# Editing a minibinder against archaeal translation initiation factor 1A

A tryptophan sits in a surface loop of archaeal translation initiation factor 1A 1, followed by a glutamate and a phenylalanine. Nearby strands carry arginines, a lysine and an aspartate, so the site mixes aromatic surface with charges of both signs.

Target sequence: MTLADLKKPTSRATPSTEETFTRVRTPRRENNEILATVESLLGANRLRLRCMDGVVRMGRIPGSMKKKTWIREGDVVIVVPWEFQNEKADVIWKYTRPQVDWLERKGYLKG

Starting binder, a three-helix protein of 63 residues: QPPYAEFYAFMRRPPGLYAEFQRYQRGWSRALDAGKTDSPEYQRLSRELNRFWDAWEAARAAQ

Structure prediction before any mutation:
């Protein structure tokens, strides 16, 4: 018996299923969703957004989200650019701090 | 937090609803670009846009 025998994962029955347990929502390309970092709060439900496609956009926070969620500078969000005015977007999701850490580790925030 | 991503899919299904939402977006955008963010018209357009989001959220909550 060698050390190589001890390193074999002979008891593992399903080694390929671990990737299906991730719970951090990612942007859905089919919905034109983009990750963004909040650069600044501009008042009147407006944000300056640095989007991961390289575009700086004016973001709008839906009032129902603003009543339920507090968005701060440095937060990471999912946005949807407006179809006819690509320089504007709606904020549709806000990540928690642990979720942002996950996004960073996985390379989603390289920009 | 509701998954607001489904909002846009919902808005596109009924005829004309998304176009109406976009008319309010254009009005809001015009007021913004004119620097009128403290005006009653900008505030009214913001409220009208929020009503679309509130209605969708209420419809989901009734399930």
């Amino acid at each position: 018996m060698t050390l190589a025998d001890l390193k074999k994962p002979t008891s593992r029955a399903t080694p390929s299923t671990e990737e299906t347990f991730t719970r951090v929502r990612t942007p859905r390309r089919e919905n034109n969703e983009i990750l963004a970092t909040v650069e600044s709060l501009l008042g009147a439900n407006r944000l300056r957004l640095r989007c991961m496609d390289g575009v700086v956009r004016m973001g709008r926070i839906p009032g129902s989200m603003k009543k339920k969620t507090w968005i701060r500078e440095g937060d990471v969000v999912i946005v949807v650019p407006w179809e006819f005015q690509n320089e504007k977007a709606d904020v549709i999701w806000k990540y928690t701090r642990p979720q942002v850490d996950w996004l960073e580790r996985k390379g989603y925030l390289k920009g | 937090q509701p998954p607001y991503a489904e909002f846009y899919a919902f808005m596109r299904r009924p005829p004309g609803l998304y176009a109406e939402f976009q008319r309010y977006q254009r009005g809001w955008s015009r007021a913004l670009d004119a620097g009128k963010t403290d005006s009653p018209e900008y505030q009214r357009l913001s409220r009208e846009l929020n009503r679309f989001w509130d209605a969708w959220e209420a419809a989901r909550a009734a399930q």

Every structure here, and the effect of every edit, is computed rather than measured.

At the start, the binder's first helix reaches target V80, E83 and D90. Its second lies against target W82 and K88, and its third runs past target R60 to S64. Edits are always to the binder, and each design is compared with the parent sequence, the best one so far.

## 1. T37Y

With T37Y, the predicted effect is neutral, and the parent sequence stays. Threonine and tyrosine both rest against target R46 from a binder loop, so the ring finds no new partner.

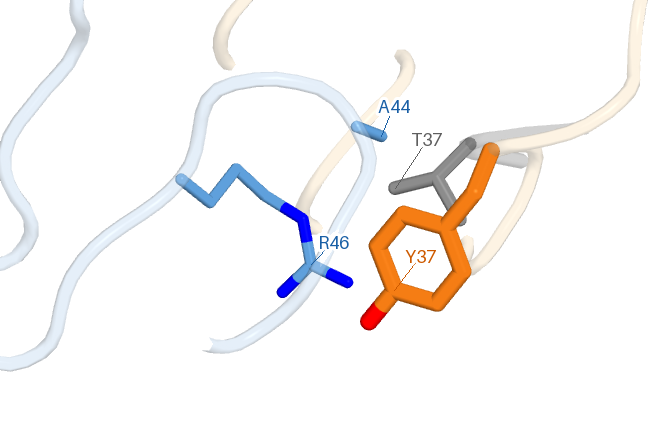
T37Y near target A44 and R46, with the old side chain gray, the new one orange and target residues blue. Here and below, any dashes link polar atoms that lie close in one sampled model; only those that persist from model to model count as bonds in the text.

## 2. F7Y/N50D

F7Y/N50D brings a large predicted gain and becomes the parent sequence. In the third helix, N50 hydrogen-bonds to target R60 and the backbone of target G63. D50 keeps the backbone bond, forms a salt bridge with R60 and touches target P62. Binder W53 also gains contacts with target S64, M65 and I92, while binder Y4 loses some.

Neither residue at position 7 contacts the target steadily. Pairing a carboxylate with arginine is therefore the likelier explanation, although the edits are not tested separately.

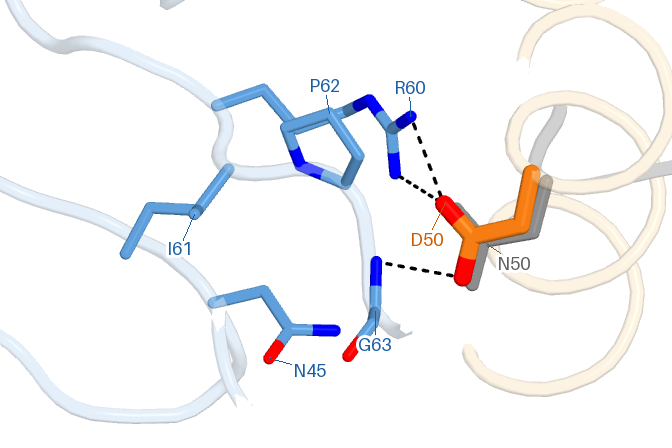
N50D beside target N45, R60, I61, P62 and G63.

## 3. E57L

E57L ranks higher and is carried forward. In the parent sequence, this third-helix glutamate only grazes target S64, and leucine does the same. The contacts do not explain the gain.

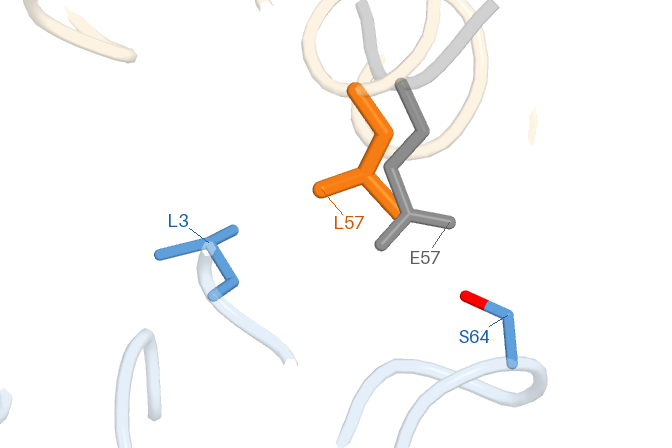
E57L with target L3 and S64.

## 4. S46D

For S46D, the predicted loss is large, so the edit is dropped. The serine, in the third helix, hardly reaches target R60. Aspartate forms salt bridges with target R60 and K66 and hydrogen bonds to target N45 and R60, while binder D50 slips off target P62. These mostly favorable-looking changes leave the loss unexplained: added contacts need not mean a better design.

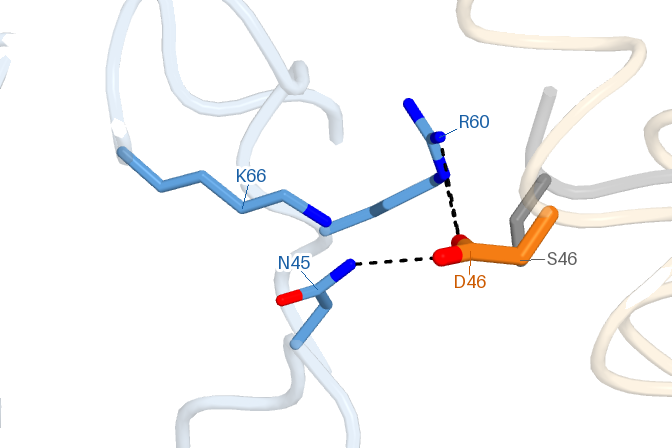
S46D with target N45, R60 and K66.

## 5. F21H/R26F

F21H/R26F ranks lower and is set aside. In the second helix, F21 only brushes target D90, and H21 has no steady partner. R26 lies against target F84, whereas F26 meets target Q85. The binder shifts, losing hydrogen bonds from its Y8 to target D90 and its Q22 to target E83. Either edit could cause this movement.

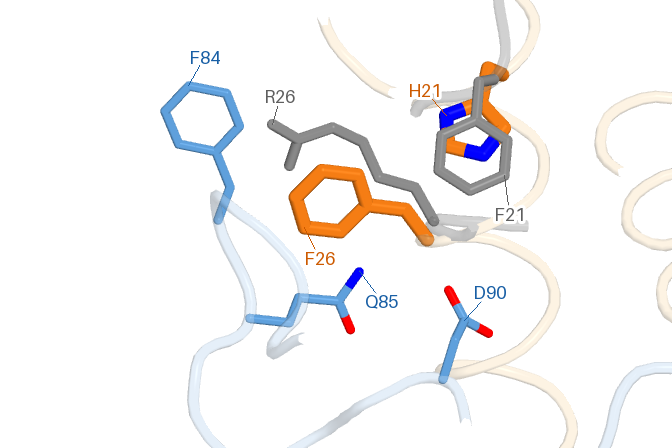
F21H/R26F near target F84, Q85 and D90.

## 6. R26K/D50Y

The predicted effect of R26K/D50Y is strongly negative, and the binder has no reliable placement. Lysine preserves the charge of the arginine that lay on target F84. Tyrosine, however, replaces the carboxylate paired with target R60 with a bulky neutral ring. That makes D50Y the likelier cause, though it is not isolated.

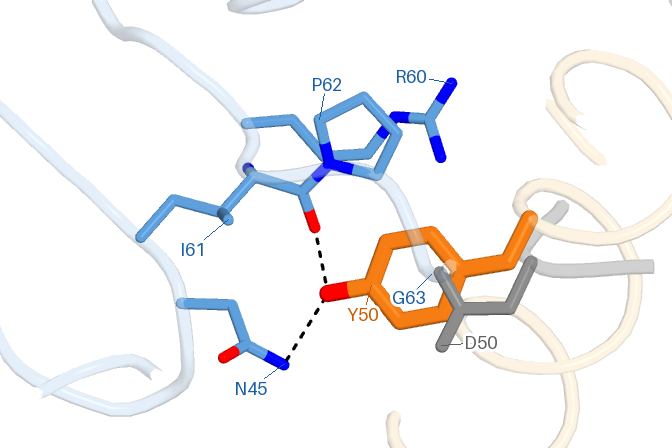
D50Y beside target N45, R60, I61, P62 and G63.

## 7. Q25H

Q25H ranks far worse, leaving the binding geometry uncertain. In the second helix, Q25 fits against target W82 and F84 and hydrogen-bonds to target D90. Histidine can also form hydrogen bonds, but its rigid ring may not fit where a flexible glutamine does.

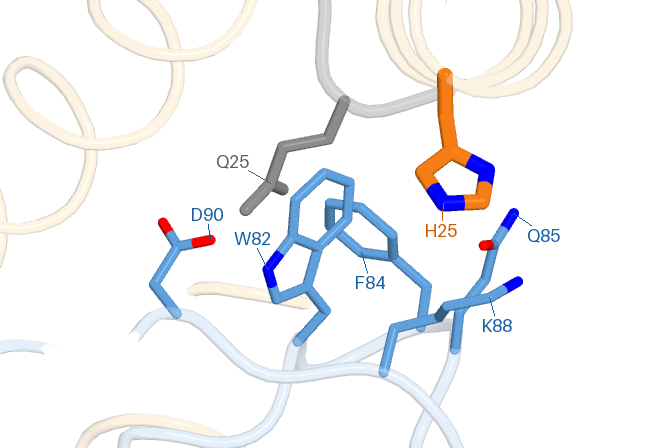
Q25H among target W82, F84, Q85, K88 and D90.

## 8. R12E/L32A/L49Q

Together, R12E/L32A/L49Q give a large predicted loss, with no dependable bound structure. R12E puts a negative charge where arginine paired with target E83. L32A shortens a side chain covering target R46 and M58, and L49Q makes the group resting on target R60 polar. Each could plausibly contribute.

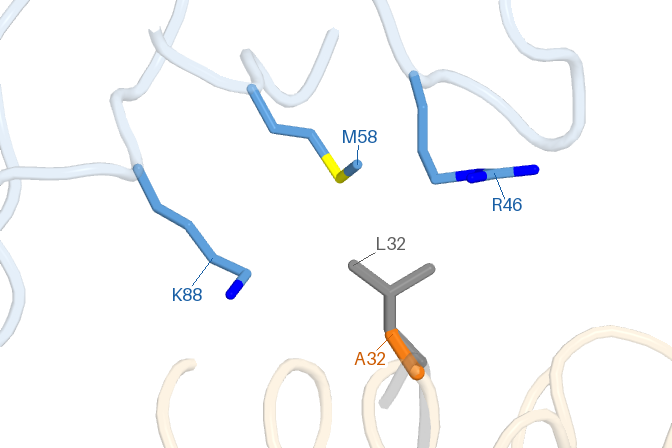
L32A, overlaid on the parent's pose, with target R46, M58 and K88.

## 9. Q25Y

Q25Y ranks far lower, and its position on the target is unresolved. Tyrosine might seem a natural partner for target W82 and F84, which the glutamine touches. Yet both rings tried here fare badly, suggesting that the space favors a slender side chain.

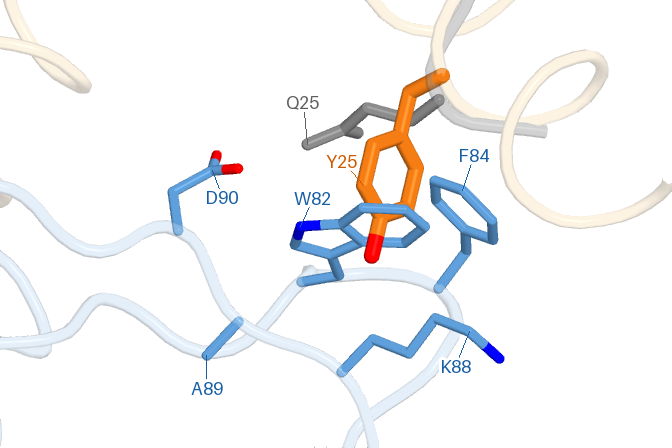
Q25Y, overlaid on the parent's pose, with target W82, F84, K88, A89 and D90.

## 10. L32E/L49W

L32E/L49W produces a predicted loss and is not kept. E32 retains leucine's contacts with target R46 and M58 and adds salt bridges to target R46 and K88. W49 stays on target R60 and also reaches target W82. Meanwhile, binder S29 stops pressing against target K88, and binder D50 leaves target P62. The cost of burying a charge, or of accommodating a larger ring, may outweigh the additions.

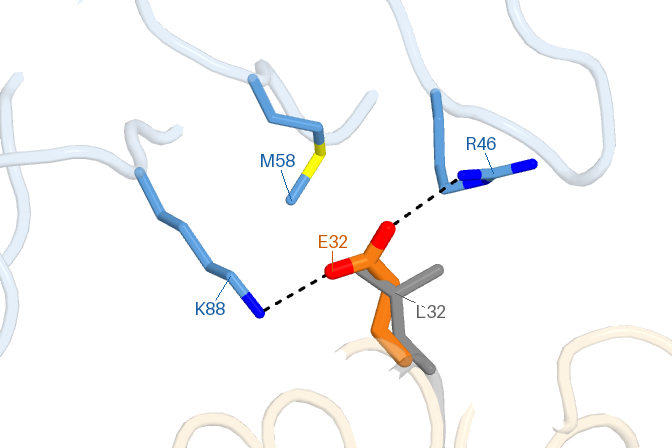
L32E with target R46, M58 and K88.

## 11. W28E/S29Y/W53V

For W28E/S29Y/W53V, the predicted effect is sharply negative, and no convincing complex emerges. In the parent sequence, W28 lies among target R46, R60, W82 and K88, while W53 covers target P62, M65 and I92. The small S29 hydrogen-bonds to target Q85 and K88. Removing two broad rings and crowding the serine's space could each be costly, and their shares cannot be separated.

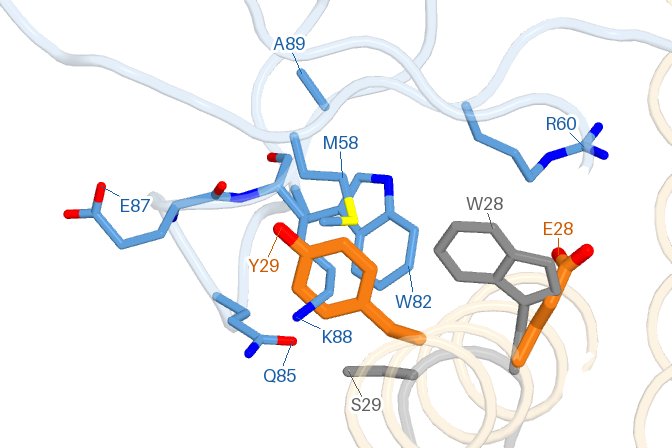
W28E/S29Y, overlaid on the parent's pose, with target M58, R60, W82, Q85, E87, K88 and A89.

## 12. E6S/A31L/S46D

E6S/A31L/S46D ranks better and becomes the parent sequence. Near the binder's N-terminus, E6 forms salt bridges with target R25 and R28 but also lies close to the like-charged target E33. S6 gives up both the attraction and the repulsion, just skimming target N31. Position 31 has no steady contact before or after.

D46 again engages target N45 and R60, but now it is binder D50 that pairs with target K66. Binder Q25 loses its hydrogen bond to target D90, so that bond appears dispensable. Since S46D alone gives a large predicted loss, its effect seems to depend on one or both accompanying edits.

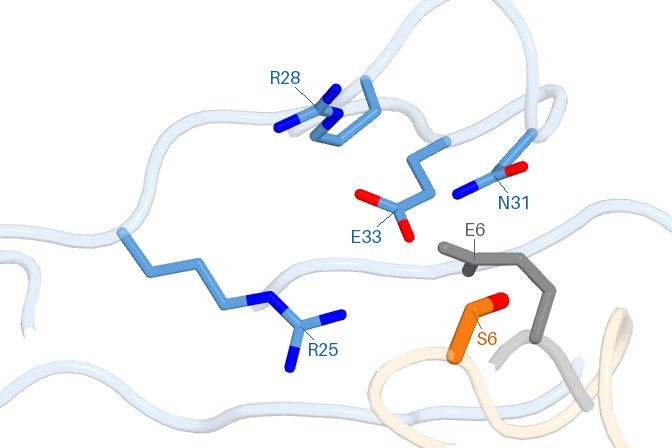
E6S near target R25, R28, N31 and E33.

## 13. L32V

With L32V, the design ranks lower and is discarded. Valine still touches target R46 and M58, as leucine does. It is shorter, however, and its branching near the backbone suits a helix less well. Either property could explain the loss.

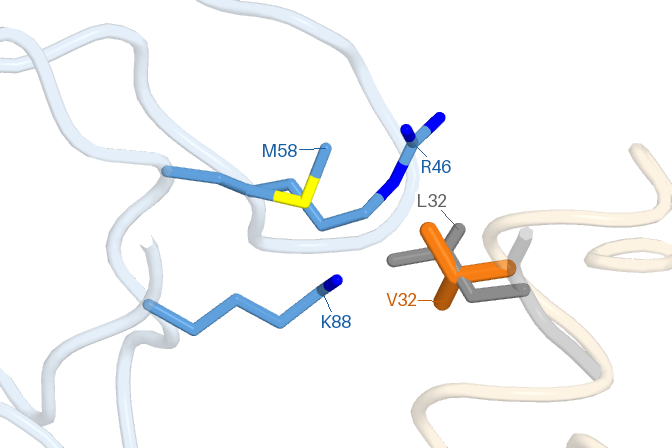
L32V with target R46, M58 and K88.

## 14. W28D

The predicted loss from W28D is large. In the second helix, the tryptophan spans target R46, M58, R60, W82 and K88, whereas aspartate offers only a salt bridge to R46. Arginine and lysine have long hydrocarbon segments and can also interact with an aromatic face through their charges. This basic patch apparently needs the ring's broad surface more than an opposite charge.

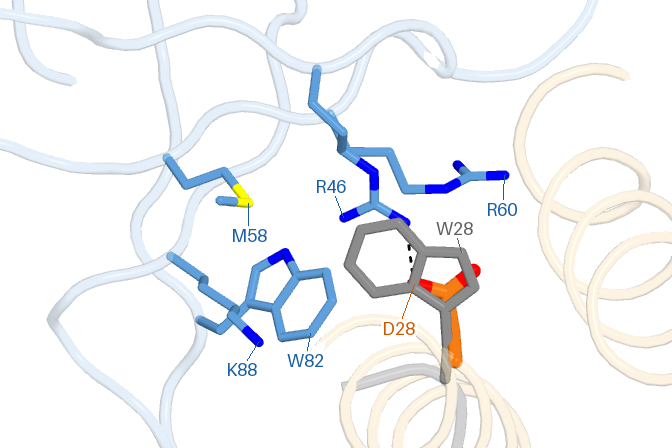
W28D among target R46, M58, R60, W82 and K88.

## 15. G27A

G27A leaves the ranking essentially unchanged and is not adopted. Neither residue contacts the target steadily. Alanine generally favors a helix more than glycine does, but no benefit shows here.

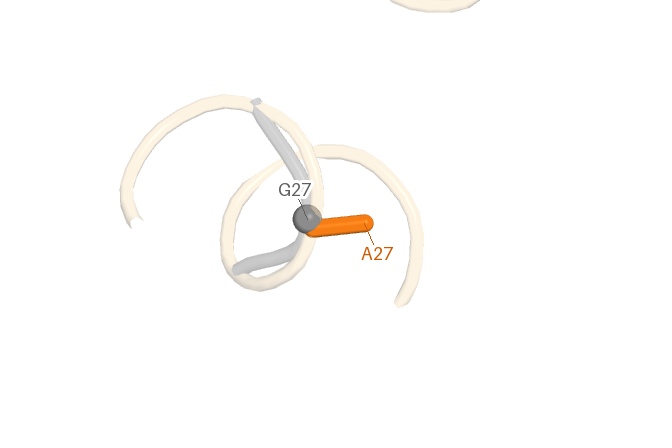
G27A, with no target residue close enough to be drawn.

## 16. G27A/L32V

Combining G27A/L32V has a negative predicted effect. Position 27 stays clear of the target, and V32 again meets target R46 and M58. The single edits point to valine as the cause, with alanine failing to compensate.

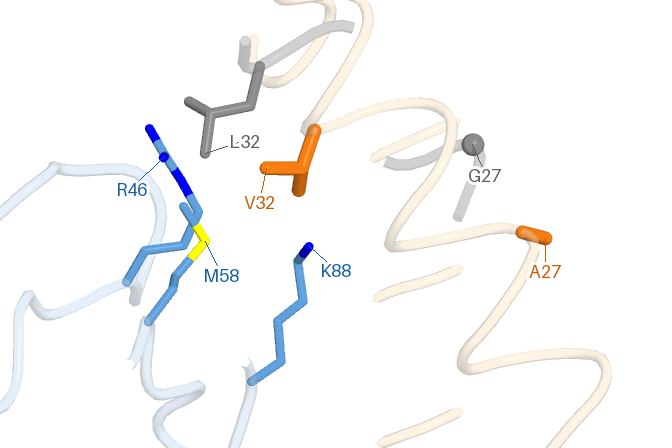
G27A/L32V with target R46, M58 and K88.

## 17. P14Y/E20K/L32V

P14Y/E20K/L32V ranks worse, so the parent sequence stands. Positions 14, in a loop, and 20, in the second helix, have no steady target partners before or after. V32 keeps its contacts with target R46 and M58, while binder D46 loses its bond to target N45. The result is consistent with the cost of L32V alone.

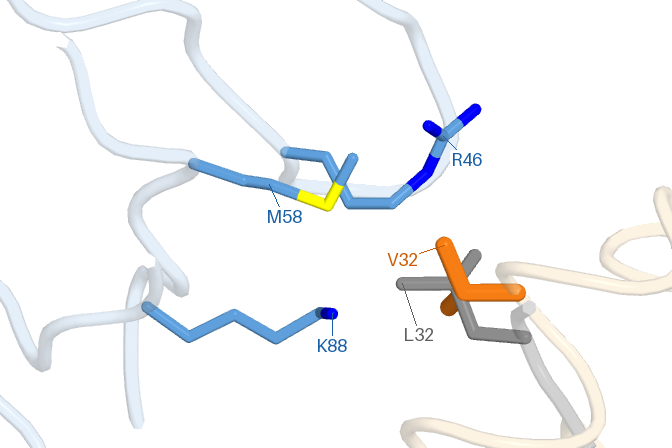
L32V beside target R46, M58 and K88.

## 18. R12L

R12L gives a predicted loss and is not kept. The first-helix arginine forms a salt bridge with target E83, while leucine finds no steady partner. Across the interface, binder D50 also loses its pairing with target K66. The charge pair with E83 may help hold the whole binder in position.

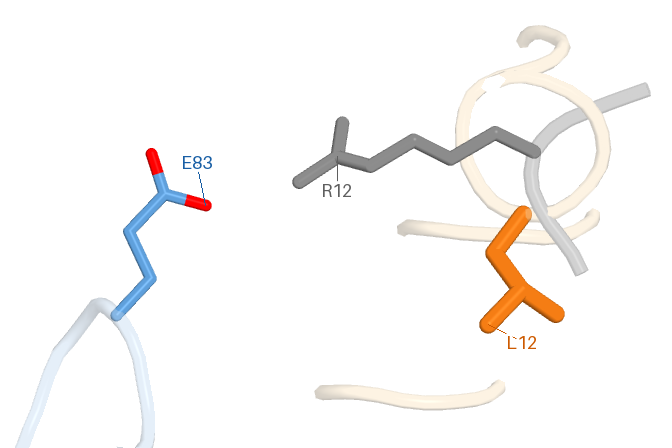
R12L with target E83.

## What the predictions favor

The best design is design 12, which carries E6S/F7Y/A31L/S46D/N50D/E57L. It ranks far higher than the start, and its interface is predicted with confidence.

Final sequence: QPPYASYYAFMRRPPGLYAEFQRYQRGWSRLLDAGKTDSPEYQRLDRELDRFWDAWLAARAAQ

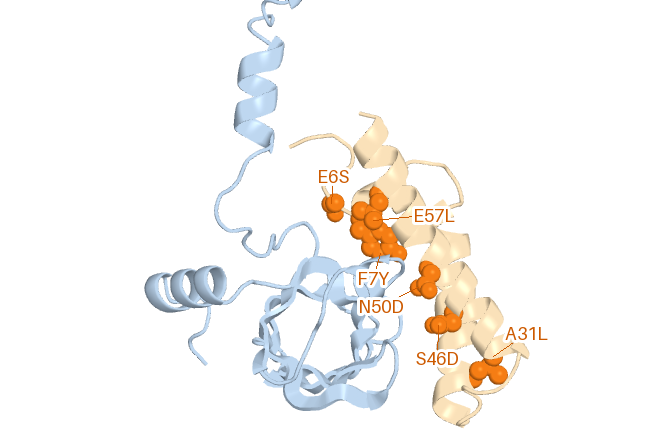
The final complex, with the target pale blue, the binder pale orange and side chains that differ from the start as orange spheres.

At the center, the predictions favor tryptophan at binder position 28, spread across target R46, M58, R60, W82 and K88. Beside it they favor leucine at 32 and a slender glutamine at 25, against target W82 and F84. Binder W53 covers the target's P62 to M65 stretch and I92, and binder L49 rests on target R60, though neither is tested alone.

Polar residues surround this core. Binder R12 pairs with target E83, supported by hydrogen bonds from binder Y18 and Q22. Binder Y8 bonds to target D90, binder S29 and D33 hold target K88, and binder D54 bonds to target S64. Aspartate at binder position 50 suits target R60 and K66, while aspartate at 46 appears only in a favorable combination. Leucine ranks above glutamate at 57, for reasons the contacts do not show.

The predictions argue against rings at binder position 25, valine at 32, losing the positive charge at 12, and trading the tryptophan at 28 for an acid. Even on this highly charged site, they favor keeping well-fitted nonpolar surface over exchanging it for salt bridges.